Researcher: This site poses a problem of mixed chemistry: a binder has to cover exposed hydrophobic side chains while accommodating the acidic residues around them. The target is a UBA domain-containing protein from Pentapetalae, possibly just one domain of it, and the binder is a nanobody.

Target sequence: MNMFGGLGAGSLSVPNQPNVPPEELYATQLSQLREMGFYDPEENIRALRATSGNVHAAVERLLGNPGQ

Starting nanobody: EVQLVESGGGVVQPGGSLRLSCAASGFTLSDVGMYWYRQAAGIERELIASIAMSGTTIYVKSVKGRFTISRDNSENTMYLQMNSLRAEDTGLYYCAKGGVRRGSGSGPRGIRFLYWGQGTLVTVSS

Folding the sequences together gives this model.
């Protein structure tokens, strides 16, 4: 149920987390970001990493990204 | 034309309550993510609450449990119920709608921006 096949589009530029793939680590938060209309998984993962999984802060970061 | 009009601001004592309204026109509220920001004097606007298209809500820690975002799709209006108000909640409150500007060339998804209302002032006097 919490397993997603076919995620992680093969980008090698994303920094590794020590023990968990980002798609599993932030599964709940990624679902919340998609509900808000943020559909780019790489961008979403970067925002969640920058905010240590805080979805509110990630939303704020994603909304302010154009000039920040 | 997209328009957002906030109302319901006023002066309240600490511990009081206010309900803010954001009347929207030019789009359907439930088709997009919607946001409440606040701005204290001399500080950048702070995102405080979000409501997803699905109705899922997200709050900043400082307001979680005290503020509730909701919407009435038949009136195309979003609300912010503010309870247990504190002096640090004083500021200008804005509702905002997300949008994507295409054709800028910065990426296949375009550039995000926000439509803003004019704001409504909340003053919590200590």
């Amino acid at each position: 149920m919490n397993m997603f096949g076919g995620l992680g589009a093969g980008s090698l530029s994303v920094p590794n987390q020590p023990n968990v793939p980002p798609e599993e680590l932030y599964a709940t938060q990624l679902s919340q970001l998609r509900e808000m209309g943020f559909y780019d998984p790489e961008e979403n993962i970067r925002a969640l990493r920058a905010t240590s999984g805080n979805v509110h802060a990630a939303v704020e970061r994603l909304l302010g990204n154009p000039g920040q | 034309e997209v328009q957002l009009v906030e109302s319901g601001g006023g002066v309240v004592q600490p511990g009081g309550s206010l309900r803010l309204s954001c009347a929207a026109s030019g789009f359907t509220l439930s088709d997009v993510g919607m946001y409440w920001y606040r701005q204290a004097a001399g500080i950048e606007r702070e995102l405080i609450a979000s409501i997803a298209m699905s109705g899922t809500t997200i709050y900043v820690k400082s307001v979680k449990g005290r503020f509730t975002i909701s919407r009435d799709n038949s009136e195309n209006t979003m609300y912010l119920q503010m309870n247990s108000l504190r002096a640090e909640d004083t500021g200008l409150y804005y509702c905002a709608k997300g949008g994507v500007r295409r054709g800028s060339g910065s990426g296949p998804r375009g550039i995000r921006f926000l439509y803003w209302g004019q704001g409504t002032l909340v003053t919590v006097s200590s």

Modeller: All structures and binding outcomes here are computed predictions, not measurements. Numbering is sequential along each chain, with no antibody scheme. Initially, the nanobody's Y35, L47, S50 and I58 cover a helical patch formed by target M36, V55, H56, V59 and L63. CDR2 hydrogen-bonds to target E35, and CDR3 arginines pair with target D40 and E43.

Researcher: The nanobody's A52, in CDR2, rests against target E35 and M36. What does A52G do?

Modeller: It is predicted to be beneficial and is carried forward. Glycine only grazes those residues, so added contact does not explain the gain. Removing the methyl group may let the loop settle more comfortably.

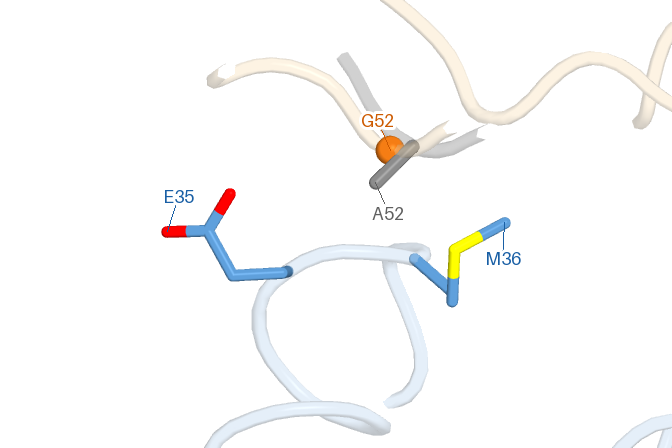
A52G beside target E35 and M36, with the old side chain gray, the new one orange and target residues blue. Here and below, any dashes link polar atoms that lie close in one sampled model; some don't hold up in repeat predictions, and the text doesn't count them.

Researcher: Nearby in CDR2, S54 hydrogen-bonds to target E35. How does S54H fare?

Modeller: It is predicted to be neutral, so serine stays. Histidine keeps the bond and lies against target E35, while binder T56 gains contact with target Q32. The backbone of binder L47 loses its hydrogen bond to target E60, perhaps offsetting those gains.

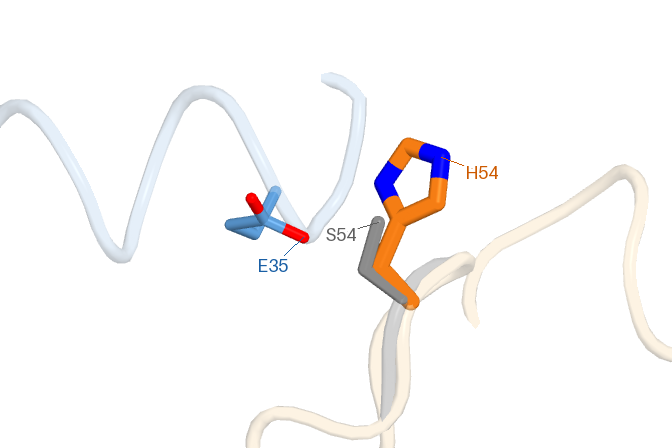
S54H with target E35.

Researcher: What about G52L/S54R/L114Y? Binder G52 grazes target E35 and M36, S54 bonds to that glutamate, and L114 in CDR3 touches target L63.

Modeller: The variant scores far below the best design so far, and no reliable binding arrangement emerges. Every substitution adds bulk, so crowding is plausible, but none can be blamed individually.

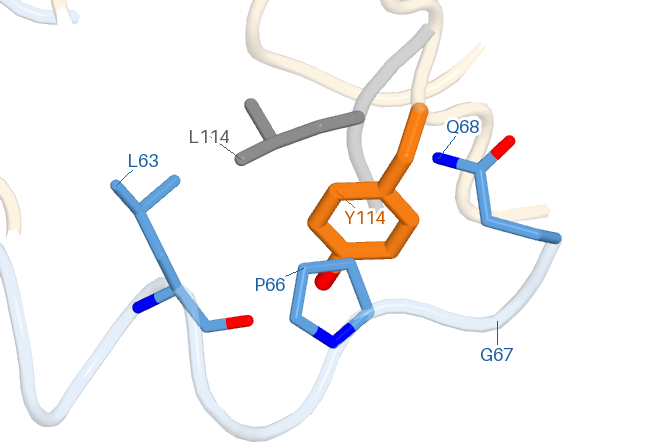
L114Y, laid onto the earlier design's pose, with target L63, P66, G67 and Q68.

Researcher: Y35 in CDR1 lies across target M36, V59 and L63. What happens with Y35I/S54H, which also replaces the serine bonded to target E35?

Modeller: The pair is predicted to impair binding severely, leaving the nanobody's placement uncertain. Since S54H alone is neutral, suspicion falls on Y35I. Isoleucine probably cannot span the patch that the aromatic ring covers.

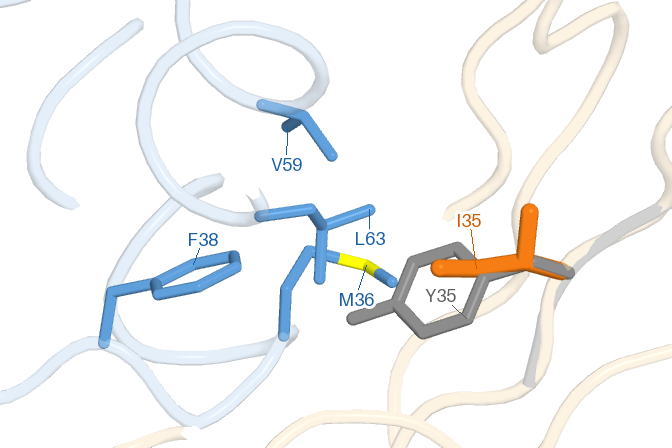
Y35I, laid onto the earlier design's pose, with target M36, F38, V59 and L63.

Researcher: I58 in CDR2 sits against target M36, V55 and H56. How does I58M compare?

Modeller: It is predicted to bind worse. Methionine keeps those neighbors and adds target Q32. Binder Y35 also gains a hydrogen bond to the target M36 backbone, and binder M53 meets target E35. These contacts do not explain the decline, though immobilizing a flexible side chain may carry a cost.

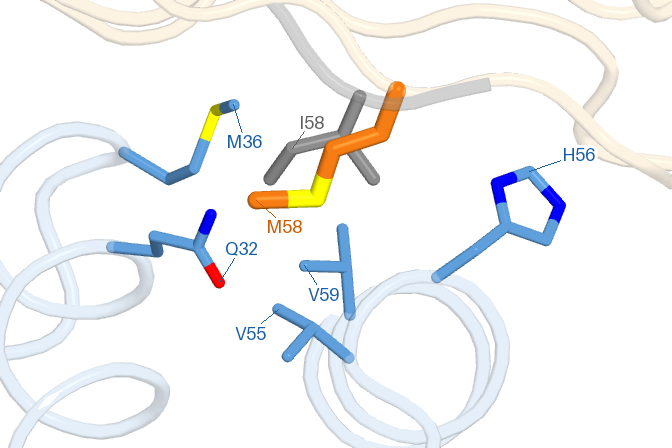
I58M with target Q32, M36, V55, H56 and V59.

Researcher: G33 in CDR1 makes only glancing contact with target M36. What follows from G33T?

Modeller: It is computed to be strongly unfavorable. Threonine touches target M36 and hydrogen-bonds to its backbone, but binder Y35 loses contact with that methionine, and binder L47 loses its backbone bond to target E60. The new side chain seems to disturb more valuable interactions than it creates.

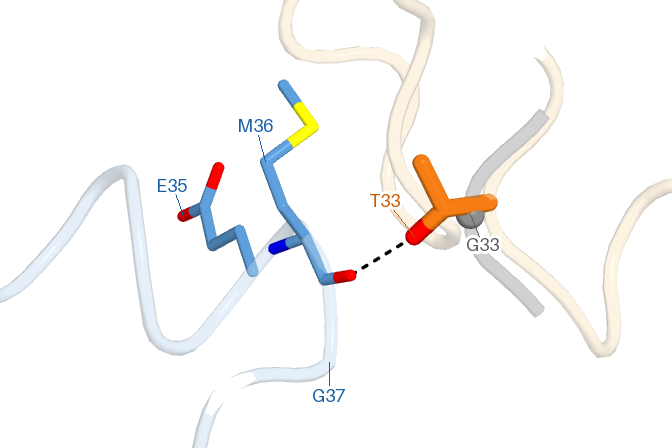
G33T with target E35, M36 and G37.

Researcher: Consider S54Y/I58L/R112Y. The serine bonds to target E35, the isoleucine contacts target M36, V55 and H56, and the CDR3 arginine forms a salt bridge with target E43.

Modeller: Together they are predicted to improve binding, and they join A52G in the best design so far. Binder Y54 leans on target E35 and bonds to it through the nanobody's backbone, as G55 now does too. Binder L58 keeps isoleucine's partners, while binder M53 and T56 gain contact with target E35 and Q32, respectively. Binder Y112 has no stable partner, so the salt bridge is gone, along with binder L47's bond to target E60. A closer CDR2 fit may outweigh these losses, but the trial isolates no single substitution.

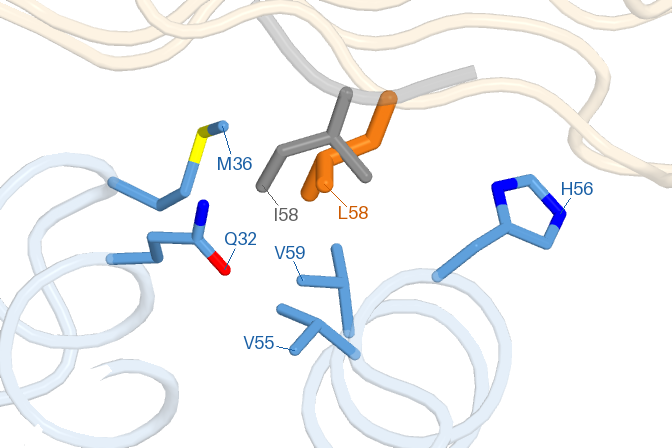
I58L with target Q32, M36, V55, H56 and V59.

Researcher: And Y54L/G107S/P108S? The tyrosine engages target E35. In CDR3, the glycine has no lasting contact, and the proline just brushes target E43 and R46.

Modeller: This scores about level with the best design so far and is not kept. Leucine preserves the contact and backbone bond with target E35, and neither serine engages the target steadily. A bond made by the backbone plausibly tolerates different side chains.

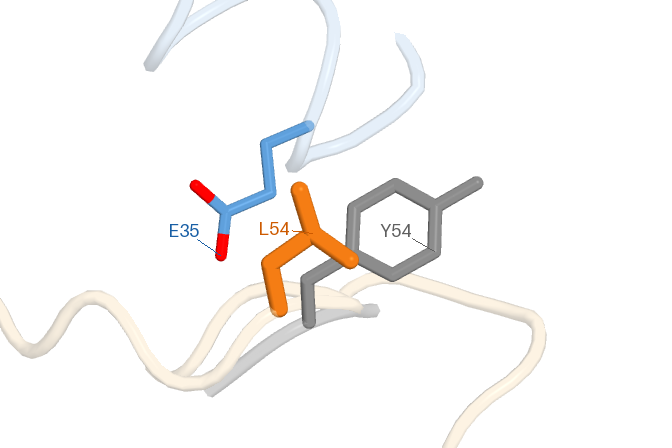
Y54L with target E35.

Researcher: S50 in CDR2 touches target M36. What is the prediction for S50Y?

Modeller: It is predicted to be highly deleterious, and the complex cannot be modelled with confidence. There is probably too little room for a ring where serine meets the target.

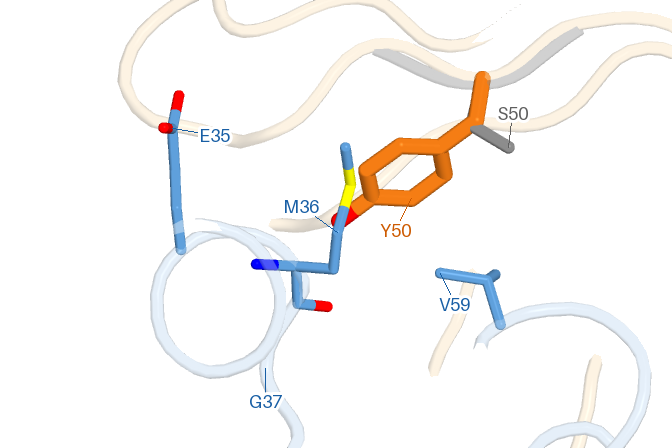
S50Y, laid onto the earlier design's pose, with target E35, M36, G37 and V59.

Researcher: In CDR3, G110 skims target L62, and its neighbor I111 skims target L62 and L63. What does G110L/I111R do?

Modeller: The pair is computed to be favorable and is carried forward. Binder L110 rests against target Y39 and D40, binder Y112 gains a hydrogen bond to the target Y39 backbone, and the new arginine finds no steady partner. The loop appears better seated, although either substitution could contribute.

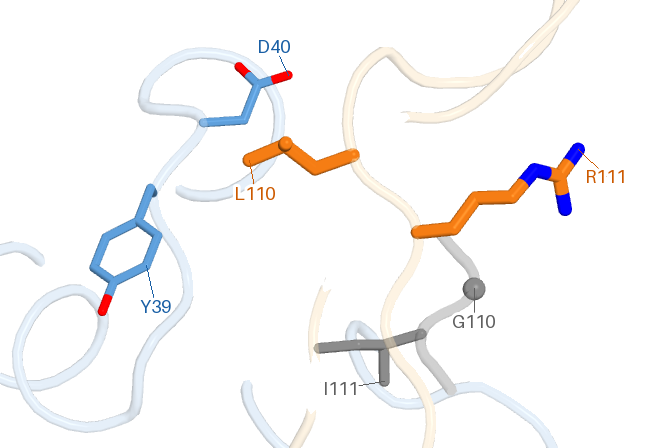
G110L/I111R with target Y39 and D40, the old binder laid onto the new pose.

Researcher: Binder L58 contacts target M36, V55 and H56. How does L58W fare?

Modeller: It is predicted to bind much worse. Of those partners, tryptophan retains only target V55. Binder Y112 picks up target L62, but binder Y37, L47 and T56 lose target P66, V59 and Q32, respectively. The large ring probably pushes the surfaces out of register.

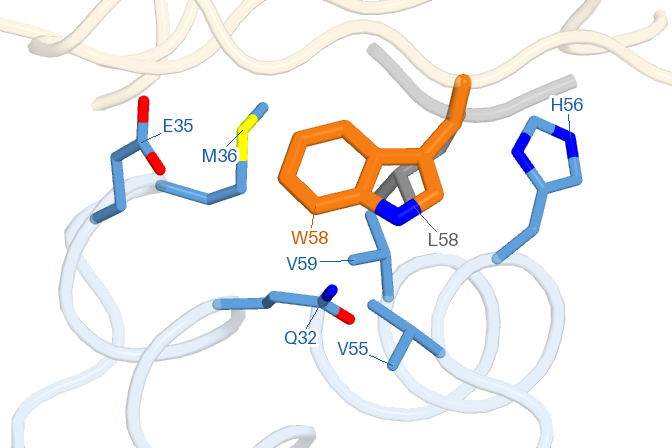
L58W with target Q32, E35, M36, V55, H56 and V59.

Researcher: What about Y35M, replacing the ring that covers target M36, V59 and L63?

Modeller: It scores far below the best design so far. Methionine reaches only target M36. Binder Y37 trades target P66 for contact and a hydrogen bond with target E60, and binder S50 settles against target M36. Binder L47 loses its backbone bond to target H56 and its contact with target E60. Hydrophobicity alone seems insufficient without the ring's breadth.

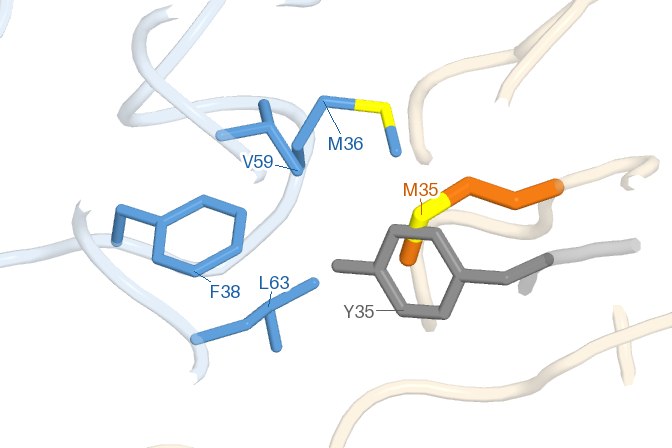
Y35M with target M36, F38, V59 and L63.

Researcher: Binder M53 and Y54 both touch target E35 and bond to it through their backbones. What comes of M53R/Y54L?

Modeller: Predicted binding is essentially unchanged, so neither is adopted. Those interactions persist, and arginine adds a hydrogen bond to the target R34 backbone without evident benefit. This again suggests that the backbone matters most in this turn.

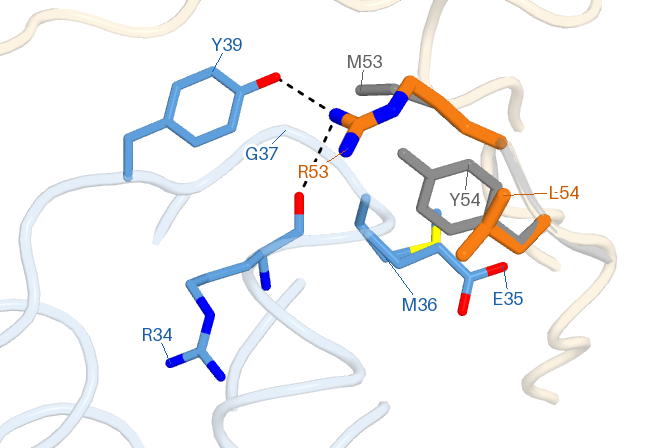
M53R/Y54L with target R34, E35, M36, G37 and Y39.

Researcher: Binder Y112 now lies against target F38 and bonds to the target Y39 backbone, while binder L114 meets target L63. What does Y112D/L114K do?

Modeller: It is predicted to impair binding greatly. Neither new residue holds a contact, and the nanobody shifts. Binder P108 moves onto target G37, F38 and L63, while binder L110 leaves target Y39 and D40, and binder Y37 leaves target P66. Charges probably suit this largely nonpolar surface poorly, though their separate effects are unresolved.

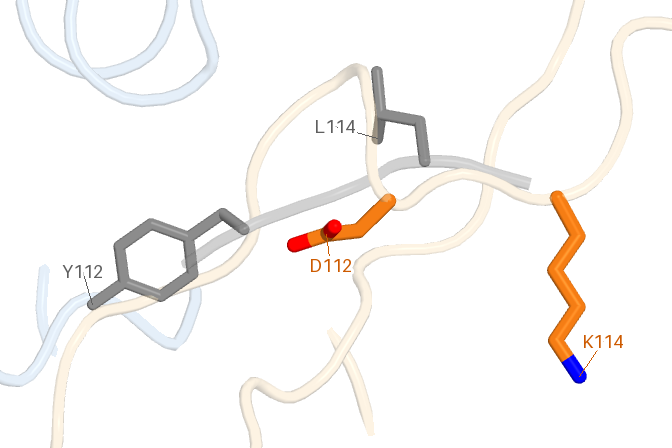
Y112D/L114K, the old binder laid onto the new pose, with no target residue close enough to be drawn.

Researcher: Take Y35D/T56N/Y112F. Binder Y35 covers target M36, V59 and L63, binder T56 touches target Q32 and bonds to target E35, and binder Y112 engages target F38 and Y39.

Modeller: The combination is computed to be very unfavorable, with no dependable model of the complex. Burying aspartate against the hydrophobic patch is a likely cause, consistent with the other replacements of binder Y35, but the accompanying substitutions may also matter.

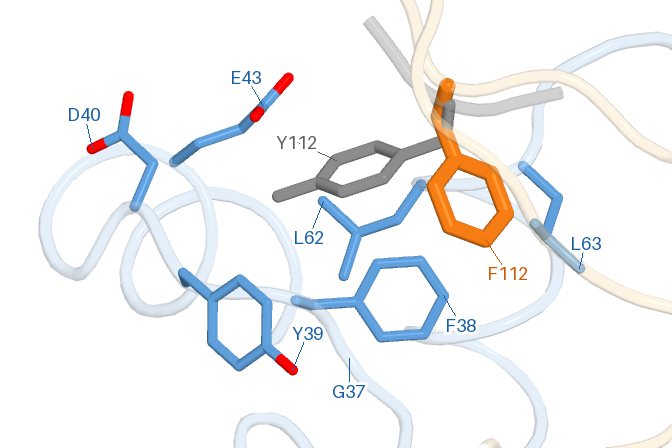
Y112F, laid onto the earlier design's pose, with target G37, F38, Y39, D40, E43, L62 and L63.

Researcher: In CDR2, S50 now only brushes target M36 and V59, and its neighbor I51 grazes target M36. How about S50R/I51G?

Modeller: It is predicted to bind far worse, and its position on the target is unresolved. Arginine may force bulk and charge into a tight space, while glycine may destabilize the strand leading into the loop.

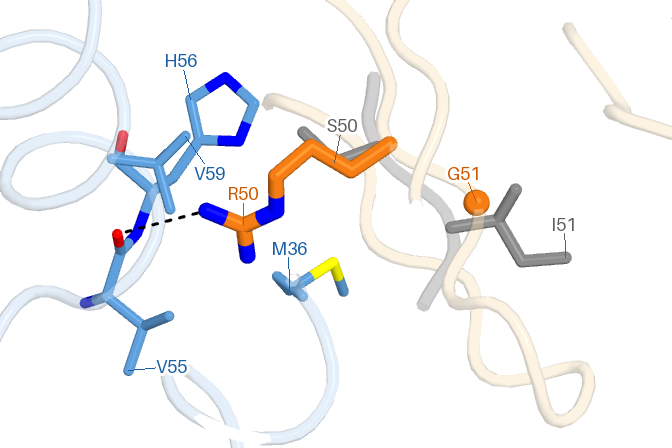
S50R/I51G with target M36, V55, H56 and V59.

Researcher: G52A/L58N/Y59R also falls in CDR2. The glycine skims target E35 and M36, the leucine contacts target M36, V55 and H56, and the tyrosine lightly touches target H56. What is the result?

Modeller: The set is predicted to be strongly deleterious and yields no trustworthy contacts. It reverses the favorable A52G and puts a polar amide against hydrophobic residues. Either could hurt, as could the arginine.

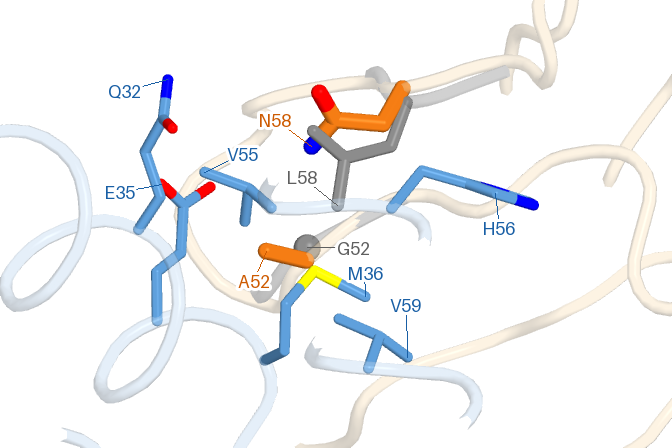
G52A/L58N, laid onto the earlier design's pose, with target Q32, E35, M36, V55, H56 and V59.

Researcher: What does L58M do on its own, given leucine's contacts with target M36, V55 and H56?

Modeller: It scores below the best design so far. Methionine retains target M36 and V55 but loses target H56. Binder S50 and Y112 gain target M36 and L62, respectively, while binder Y37 and T56 lose target P66 and Q32. Taken with I58M, this suggests that a compact, branched hydrophobic side chain fits better.

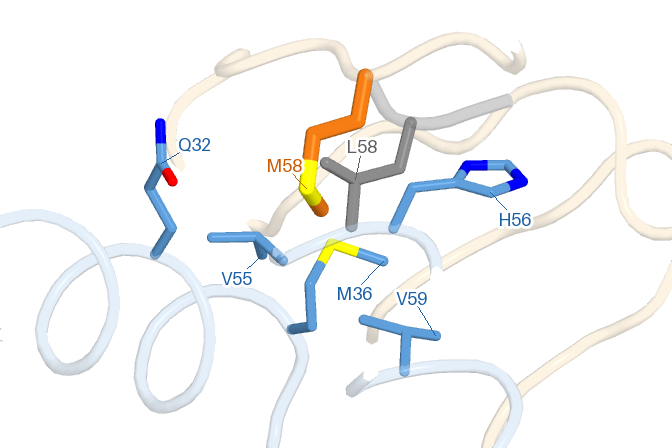
L58M with target Q32, M36, V55, H56 and V59.

Researcher: And S50R/R109N? The serine has faint contact with target M36 and V59, as the CDR3 arginine now does with target D40.

Modeller: This is computed to be highly unfavorable, without a convincing bound arrangement. The substitutions are not separated, but every variant enlarging binder S50 fares badly, which points to limited space there.

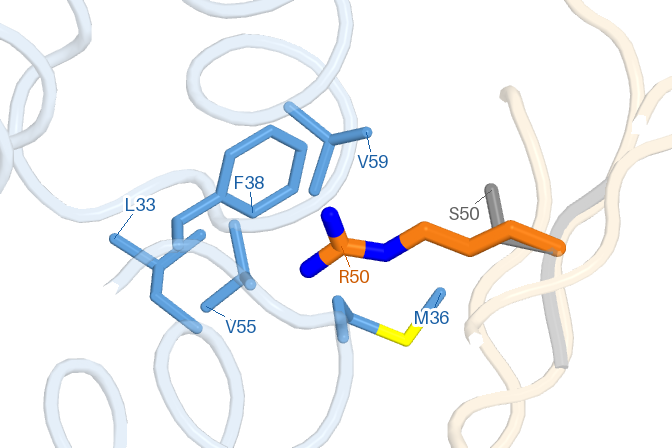
S50R, laid onto the earlier design's pose, with target L33, M36, F38, V55 and V59.

Researcher: Which design comes out best overall?

Modeller: The one carrying A52G/S54Y/I58L/G110L/I111R/R112Y. It is predicted to bind far better than the start, with a confidently modelled interface.

Its sequence: EVQLVESGGGVVQPGGSLRLSCAASGFTLSDVGMYWYRQAAGIERELIASIGMYGTTLYVKSVKGRFTISRDNSENTMYLQMNSLRAEDTGLYYCAKGGVRRGSGSGPRLRYFLYWGQGTLVTVSS

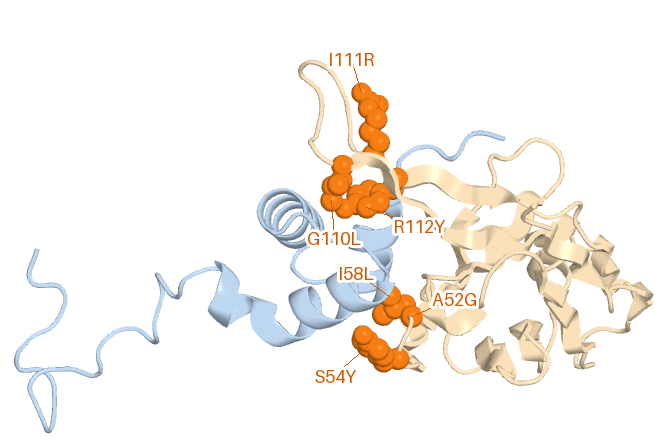
The whole final complex, with the target pale blue, the binder pale orange and side chains that differ from the start as orange spheres.

Researcher: What does this target want from a binder?

Modeller: The predictions favor a closely fitted hydrophobic center. That means tyrosine at binder position 35, spanning target M36, V59 and L63, and a branched aliphatic residue such as leucine at 58, against target M36, V55 and H56. The framework extends the surface, with L47 beside target H56, V59 and E60, and binder Y37 and W116 against target P66.

Around that center, they favor small residues: glycine at binder positions 33 and 52, and serine at 50. Binder residues 53 to 56 hold target E35 largely through backbone hydrogen bonds, and position 54 accepts varied side chains. In CDR3, the favored combination places leucine at 110, tyrosine at 112 and leucine at 114 along target F38, Y39, D40 and L63, although their individual contributions are not isolated.

The predictions argue against enlarging the small positions, removing the ring at 35, using flexible or oversized residues at 58, or putting charges at both 112 and 114. An extra hydrogen bond is not expected to help binding if it disrupts the fit around target M36.